The target is ribonuclease H from the Patescibacteria group.

Target sequence: MKINQVLYVYTDGGARGNPGPAAIGVVISKAHNEQDGSIITRFGRRVGETTNNVAEYRAVIAALEFIATQKLPCQRINFFLDSQLVVSQLTGEFKIKQPHLRTLVDSVHALVRRLGTEVSFTHVSRSRNKHADELVNQALDDPDMTASA

Starting minibinder sequence: MTLEEAIRLGRRVLSEYPEFTVEEARELNPDEYHLRVRAGDRRFNLFVMVADNLVYVYDQDGVYLEEAPISDLQ

All structures and changes in binding described here are a computational model's predictions, and none has been measured.

What do the substitutions F47K/D52E, in the binder's third strand and the following loop, do to the starting design? They are predicted to impair binding severely. In the starting design, F47 rests against target L85 and F94, while D52 hydrogen-bonds to target N52 and, through its backbone, to N18. The mutant has no reliable placement on the target. A charged lysine probably suits the hydrophobic patch poorly, but the longer glutamate may share the blame. The starting design remains the baseline, the best design so far, on which each mutant is built.

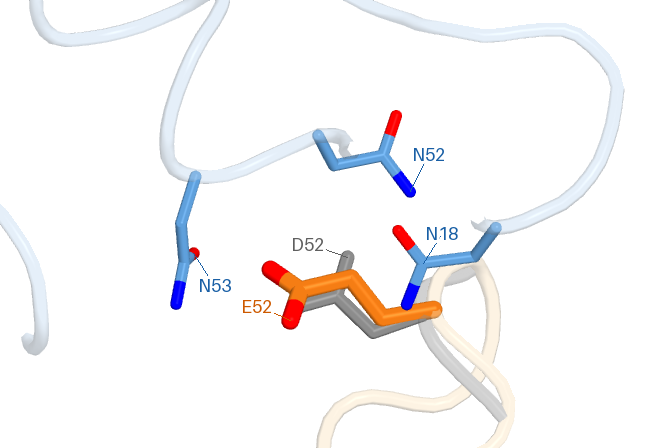
D52E laid onto the baseline's pose near target N18, N52 and N53, with the old side chain gray, the new one orange and target residues blue. These views use one predicted model apiece and draw its polar contacts as dashes; the text goes by what most predictions agree on, which may be fewer bonds.

How does the binder respond to D52L/L54S? Predicted binding is essentially unchanged, and the baseline stays. L52 keeps the backbone bond to target N18 and packs against N53 instead of bonding to N52. In the fourth strand, S54 gives up leucine's faint touch on target N18. Elsewhere, binder E32 and Y58 gain hydrogen bonds while N29, A51 and Y56 lose some, so the changes may cancel out.

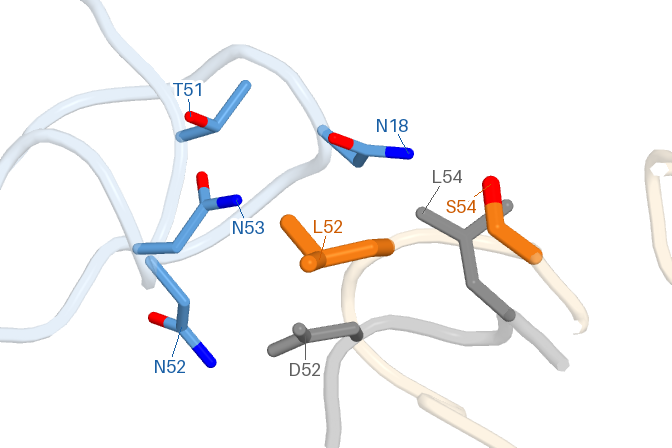
D52L/L54S beside target N18, T51, N52 and N53.

What follows from L28V, in the first strand? The modelled interaction gets stronger. Leucine packs against target Q84, whereas valine reaches both Q84 and H123. Binder R26 and E32 gain hydrogen bonds to target Q84 and S83, and binder N29 switches from the backbone of target R126 to its side chain. The shorter, beta-branched valine favors strands and may let this edge sit more snugly. L28V joins the baseline.

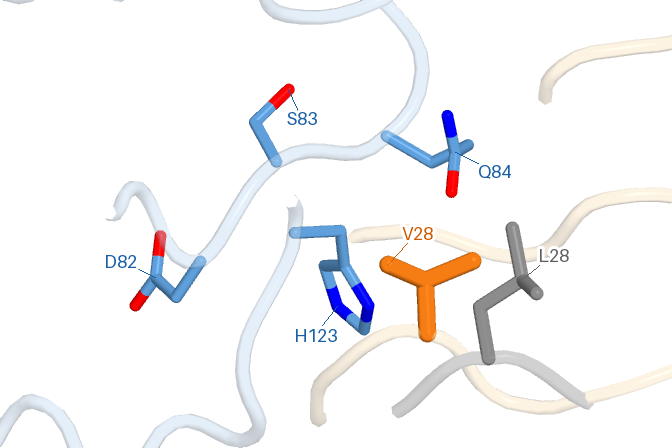
L28V with target D82, S83, Q84 and H123.

What about N45H/F47W, both in the third strand? This mutant is expected to be a stronger binder, and both substitutions are kept. H45 lies against target F94 as asparagine did, and W47 covers target Q84, L85 and F94 as phenylalanine does in the baseline. Binder N29 loses its bond to target R126, and binder Y58 its packing on L85. With no new partners to explain the gain, the larger ring surfaces may simply cover the patch better, though their contributions cannot be separated here.

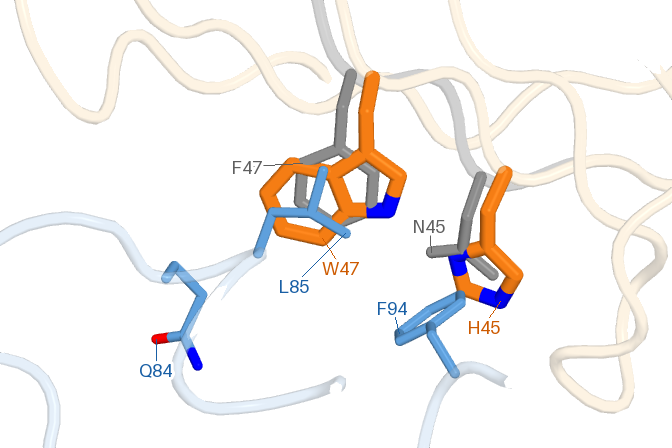
N45H/F47W against target Q84, L85 and F94.

How does the loop substitution D52N fare? It is predicted to impair binding and is set aside. In the current baseline, D52 packs against target N53 and hydrogen-bonds to both its side chain and its backbone. Asparagine retains the side-chain bond and its own backbone bond to target N18, but loses the rest. Replacing an acceptor oxygen with a donor group may spoil the local fit. Charge alone is an unlikely explanation, since leucine is tolerated here alongside L54S.

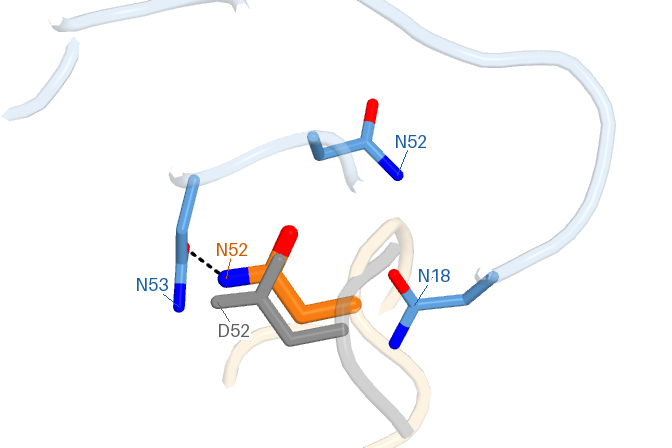
D52N near target N18, N52 and N53.

What does M49E do in the third strand? The modelled interaction gets weaker, so methionine stays for now. Both side chains pack against target L85, and the contacts therefore do not explain the decline. A carboxylate beside a leucine may pay a price for shedding water.

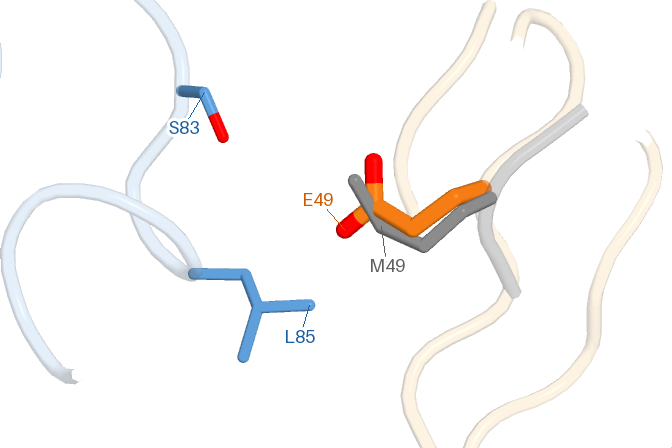
M49E next to target S83 and L85.

What happens with E32L/D52Y? A much weaker binder is expected, and the baseline holds. Binder E32, in the second strand, hydrogen-bonds to target S83 and to the backbone of Q84 and L85, an arrangement that suggests a carboxylate capping the start of a helix. Leucine cannot make those bonds, and tyrosine may be too bulky for D52's place by target N18 and N53. The model finds no convincing complex, so either could be responsible.

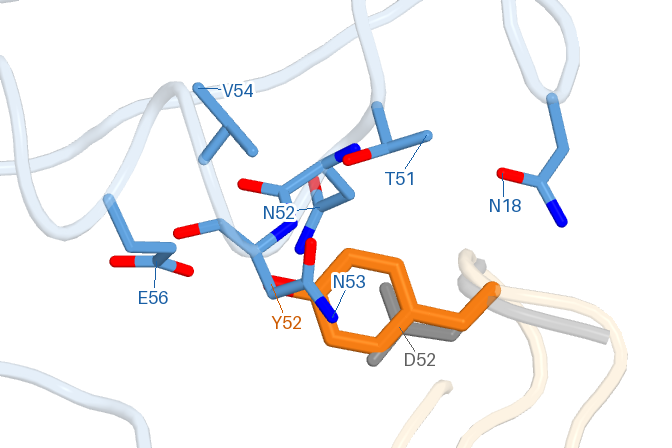
D52Y laid onto the baseline's pose among target N18, T51, N52, N53, V54 and E56.

And if the substitutions are R26K/E32R? They are predicted to impair binding greatly and are discarded. Binder R26, in the first strand, now only grazes target Q84, so its conservative replacement seems the smaller disturbance. Arginine at 32 brings hydrogen-bond donors and positive charge to target backbone groups that need an acceptor. That is the likelier cause, although the mutant's placement is too uncertain to show it.

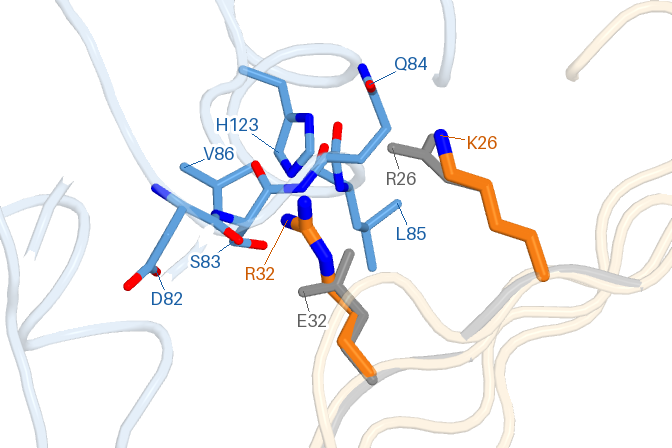
R26K/E32R laid onto the baseline's pose by target D82, S83, Q84, L85, V86 and H123.

What is the effect of D31I, in the loop before the second strand? The mutant is expected to be a weaker binder and is not kept. D31 forms a salt bridge with target R126, whereas isoleucine merely brushes that arginine. Losing the charge pair is the natural explanation.

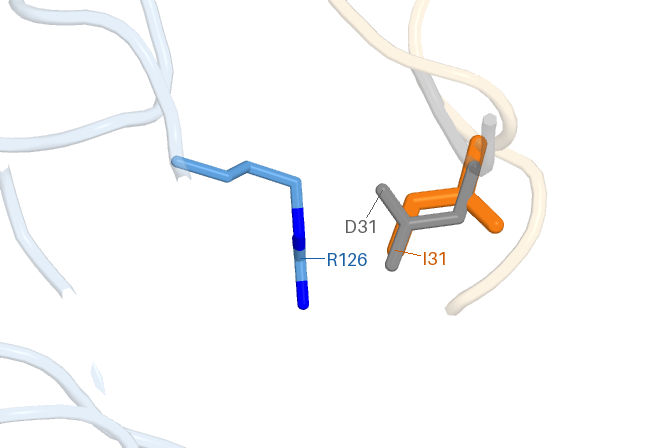
D31I beside target R126.

How does R26N/W47L compare with the baseline? The modelled interaction gets far weaker, and neither substitution is retained. Binder R26 has little contact to lose, but W47 spans target Q84, L85 and F94. Leucine is hydrophobic yet lacks the broad, flat ring, which may be the main problem. No dependable complex emerges to confirm this.

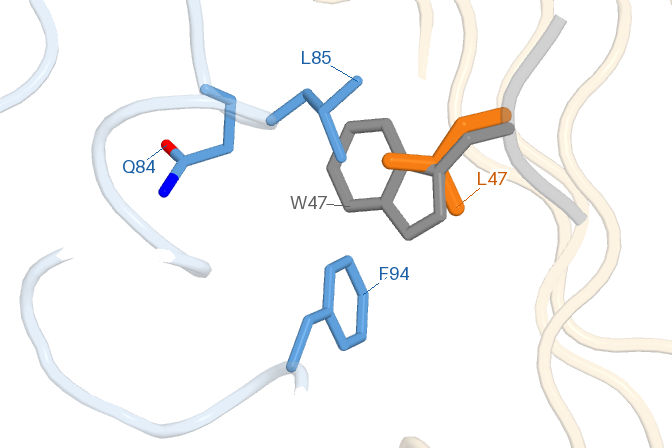
W47L with target Q84, L85 and F94.

What comes of combining Y33F/M49E/G62K? Together they are predicted to improve binding greatly, and all three enter the baseline. Binder position 33, in the second strand, has no lasting target contact before or after, and E49 packs against target L85 as methionine did. The visible change is in the loop after the fourth strand. G62 offers only a backbone-to-backbone bond with target K95, which lysine preserves while adding a salt bridge to E93 and packing against E93 and F94.

Nearby, binder V63 now rests on target K95 and binder Y64 bonds to its backbone. Binder E32 also gains packing on target Q84, while N29 loses packing on R126. G62K is the most plausible source of the gain, particularly as M49E alone is unfavorable, but no mutant isolates it.

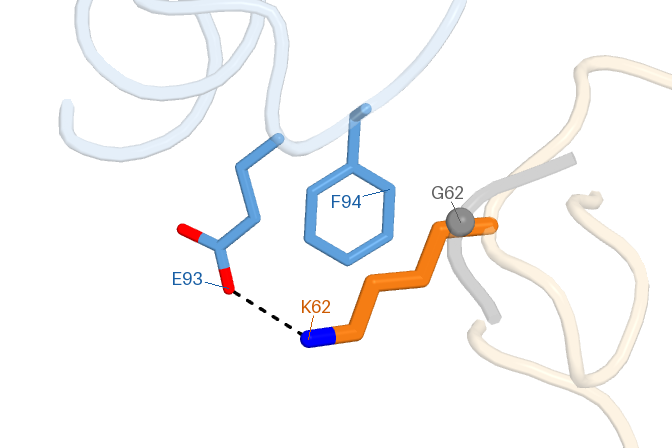
G62K alongside target E93 and F94.

What does D52E do on its own? It is predicted to impair binding, so aspartate stays. Glutamate keeps the bonds to target N18 and the backbone of N53. It trades the hydrogen bond to target N52 for packing and adds a bond to the N53 side chain. Since the charge is the same and the contacts remain plentiful, the extra methylene may simply fit less comfortably.

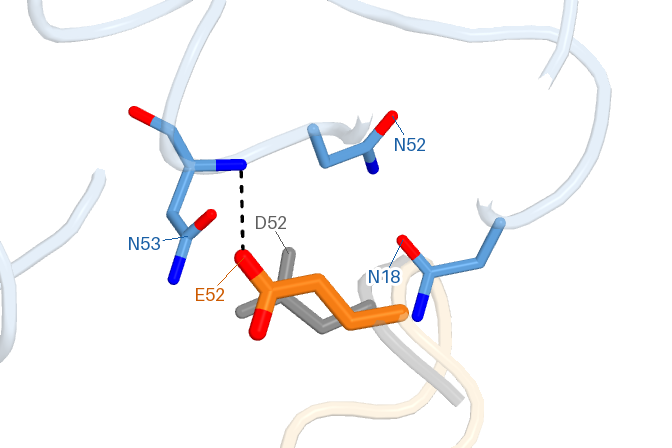
D52E among target N18, N52 and N53.

What about the two loop substitutions A51V/K62E? This mutant is expected to be a far weaker binder and is dropped. Binder A51 packs against target N52, where valine could be crowded. Glutamate at 62 would replace the salt bridge to target E93 with like charges facing each other. Both explanations are plausible, and without a trustworthy pose neither can be singled out.

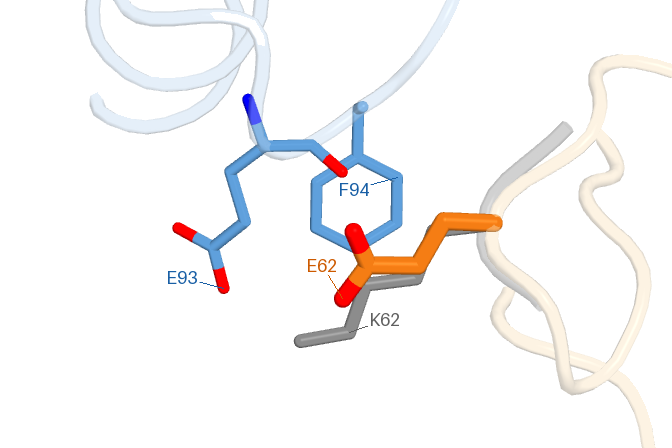
K62E laid onto the baseline's pose near target E93 and F94.

What does restoring phenylalanine with W47F do? The modelled interaction gets weaker, and tryptophan is retained. F47 still packs against target L85 and F94 but no longer reaches Q84, and renewed packing of binder N29 on target R126 does not compensate. This single substitution supports the idea that the larger ring contributes in its own right, at least in this baseline.

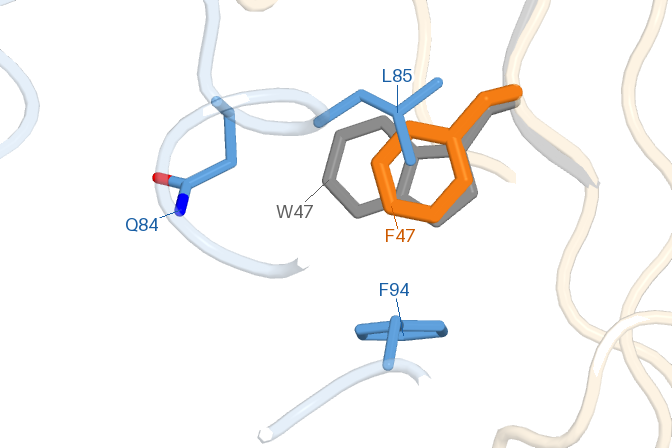
W47F against target Q84, L85 and F94.

How does R26I/E32S/E67M fare? It is predicted to impair binding severely, leaving the baseline in place. Beyond altering binder R26's marginal contact with target Q84, it threatens two polar attachments. Serine is probably too short to reproduce E32's bonds to target S83, Q84 and L85, and methionine is a poor substitute for fifth-strand E67 in its hydrogen bond to target Q98. The mutant cannot be placed reliably, and the individual costs are unknown.

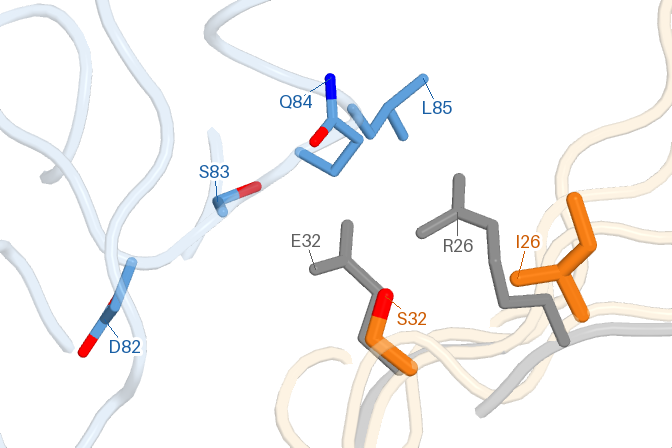
R26I/E32S beside target D82, S83, Q84 and L85.

What is the result of W47I/Y58T/K62Y? A much weaker binder is expected, and nothing is carried forward. Binder W47 and fourth-strand Y58 both cover target L85 and F94, with Y58 also hydrogen-bonding to Q89. Isoleucine and threonine remove both rings, while tyrosine at 62 cannot form the salt bridge with target E93. These combined losses may be why no credible complex appears.

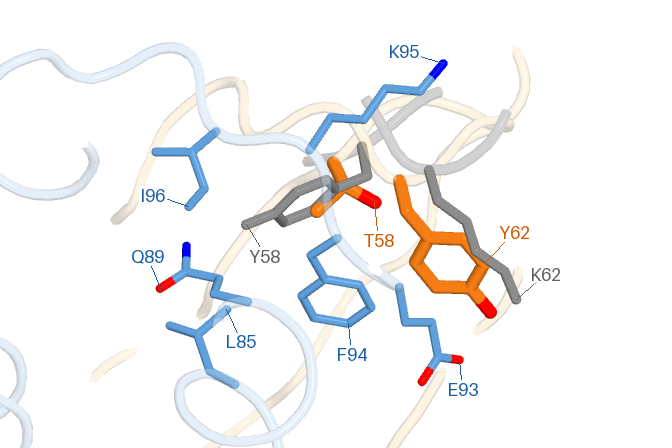
Y58T/K62Y with target L85, Q89, E93, F94, K95 and I96.

What happens with N29M/E32F? The modelled interaction gets far weaker, and the baseline is unchanged. Binder N29, in the first strand, hydrogen-bonds to the backbone of target D82, next to E32's bonds with S83, Q84 and L85. Hydrophobic replacements would leave these polar groups without their partners, and the model settles on no clear pose. Every mutant that replaces E32 fares this badly, though each also changes something else.

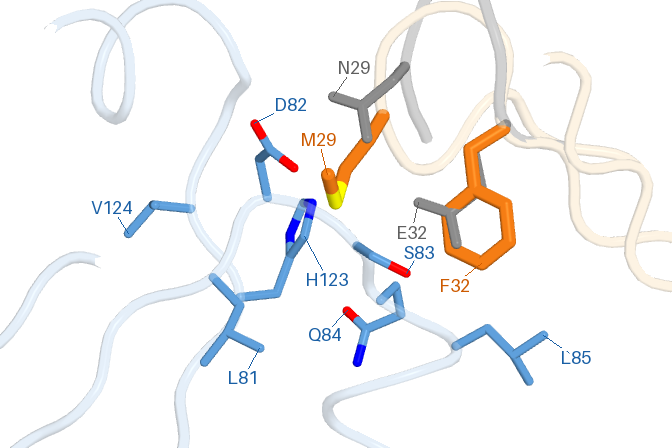
N29M/E32F laid onto the baseline's pose near target L81, D82, S83, Q84, L85, H123 and V124.

The best design overall carries L28V/Y33F/N45H/F47W/M49E/G62K. It has a confidently modelled interface and is predicted to bind far more strongly than the starting design.

Final sequence: MTLEEAIRLGRRVLSEYPEFTVEEAREVNPDEFHLRVRAGDRRFHLWVEVADNLVYVYDQDKVYLEEAPISDLQ

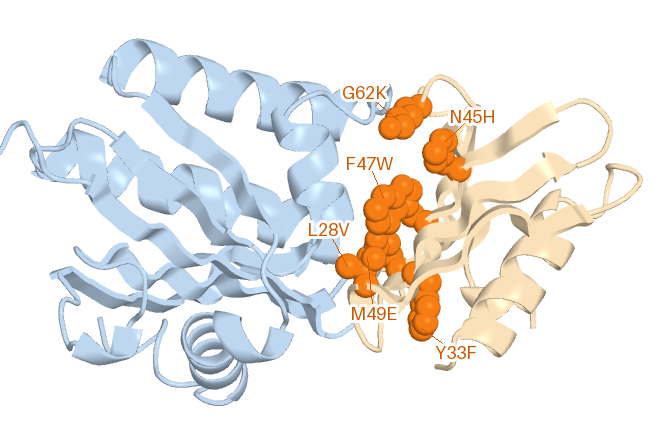
The whole final complex, with the target pale blue, the binder pale orange and the side chains that differ from the start as orange spheres.

Against this target, the predictions favor aromatic cover for L85 and F94, supplied by binder W47 and Y58 with H45 and Y56 alongside. Around that patch they favor matched polar groups: glutamate at binder 32 for target S83 and the backbone of Q84 and L85, aspartate at 31 for R126, and aspartate at 52 for N52 and N53. A compact valine at 28 suits target Q84 and H123. Lysine at 62 appears to suit target E93, with the surrounding binder loop bonding to the backbone of K95.

The predictions argue against a smaller or charged side chain at 47, a hydrophobic one at 31, and even the close analogues asparagine and glutamate at 52. On the less direct evidence of combined substitutions, they also discourage replacing E32 or putting a negative charge at 62. E49 is present in the best design but unfavorable when tested alone, so it should not be read as something this target prefers.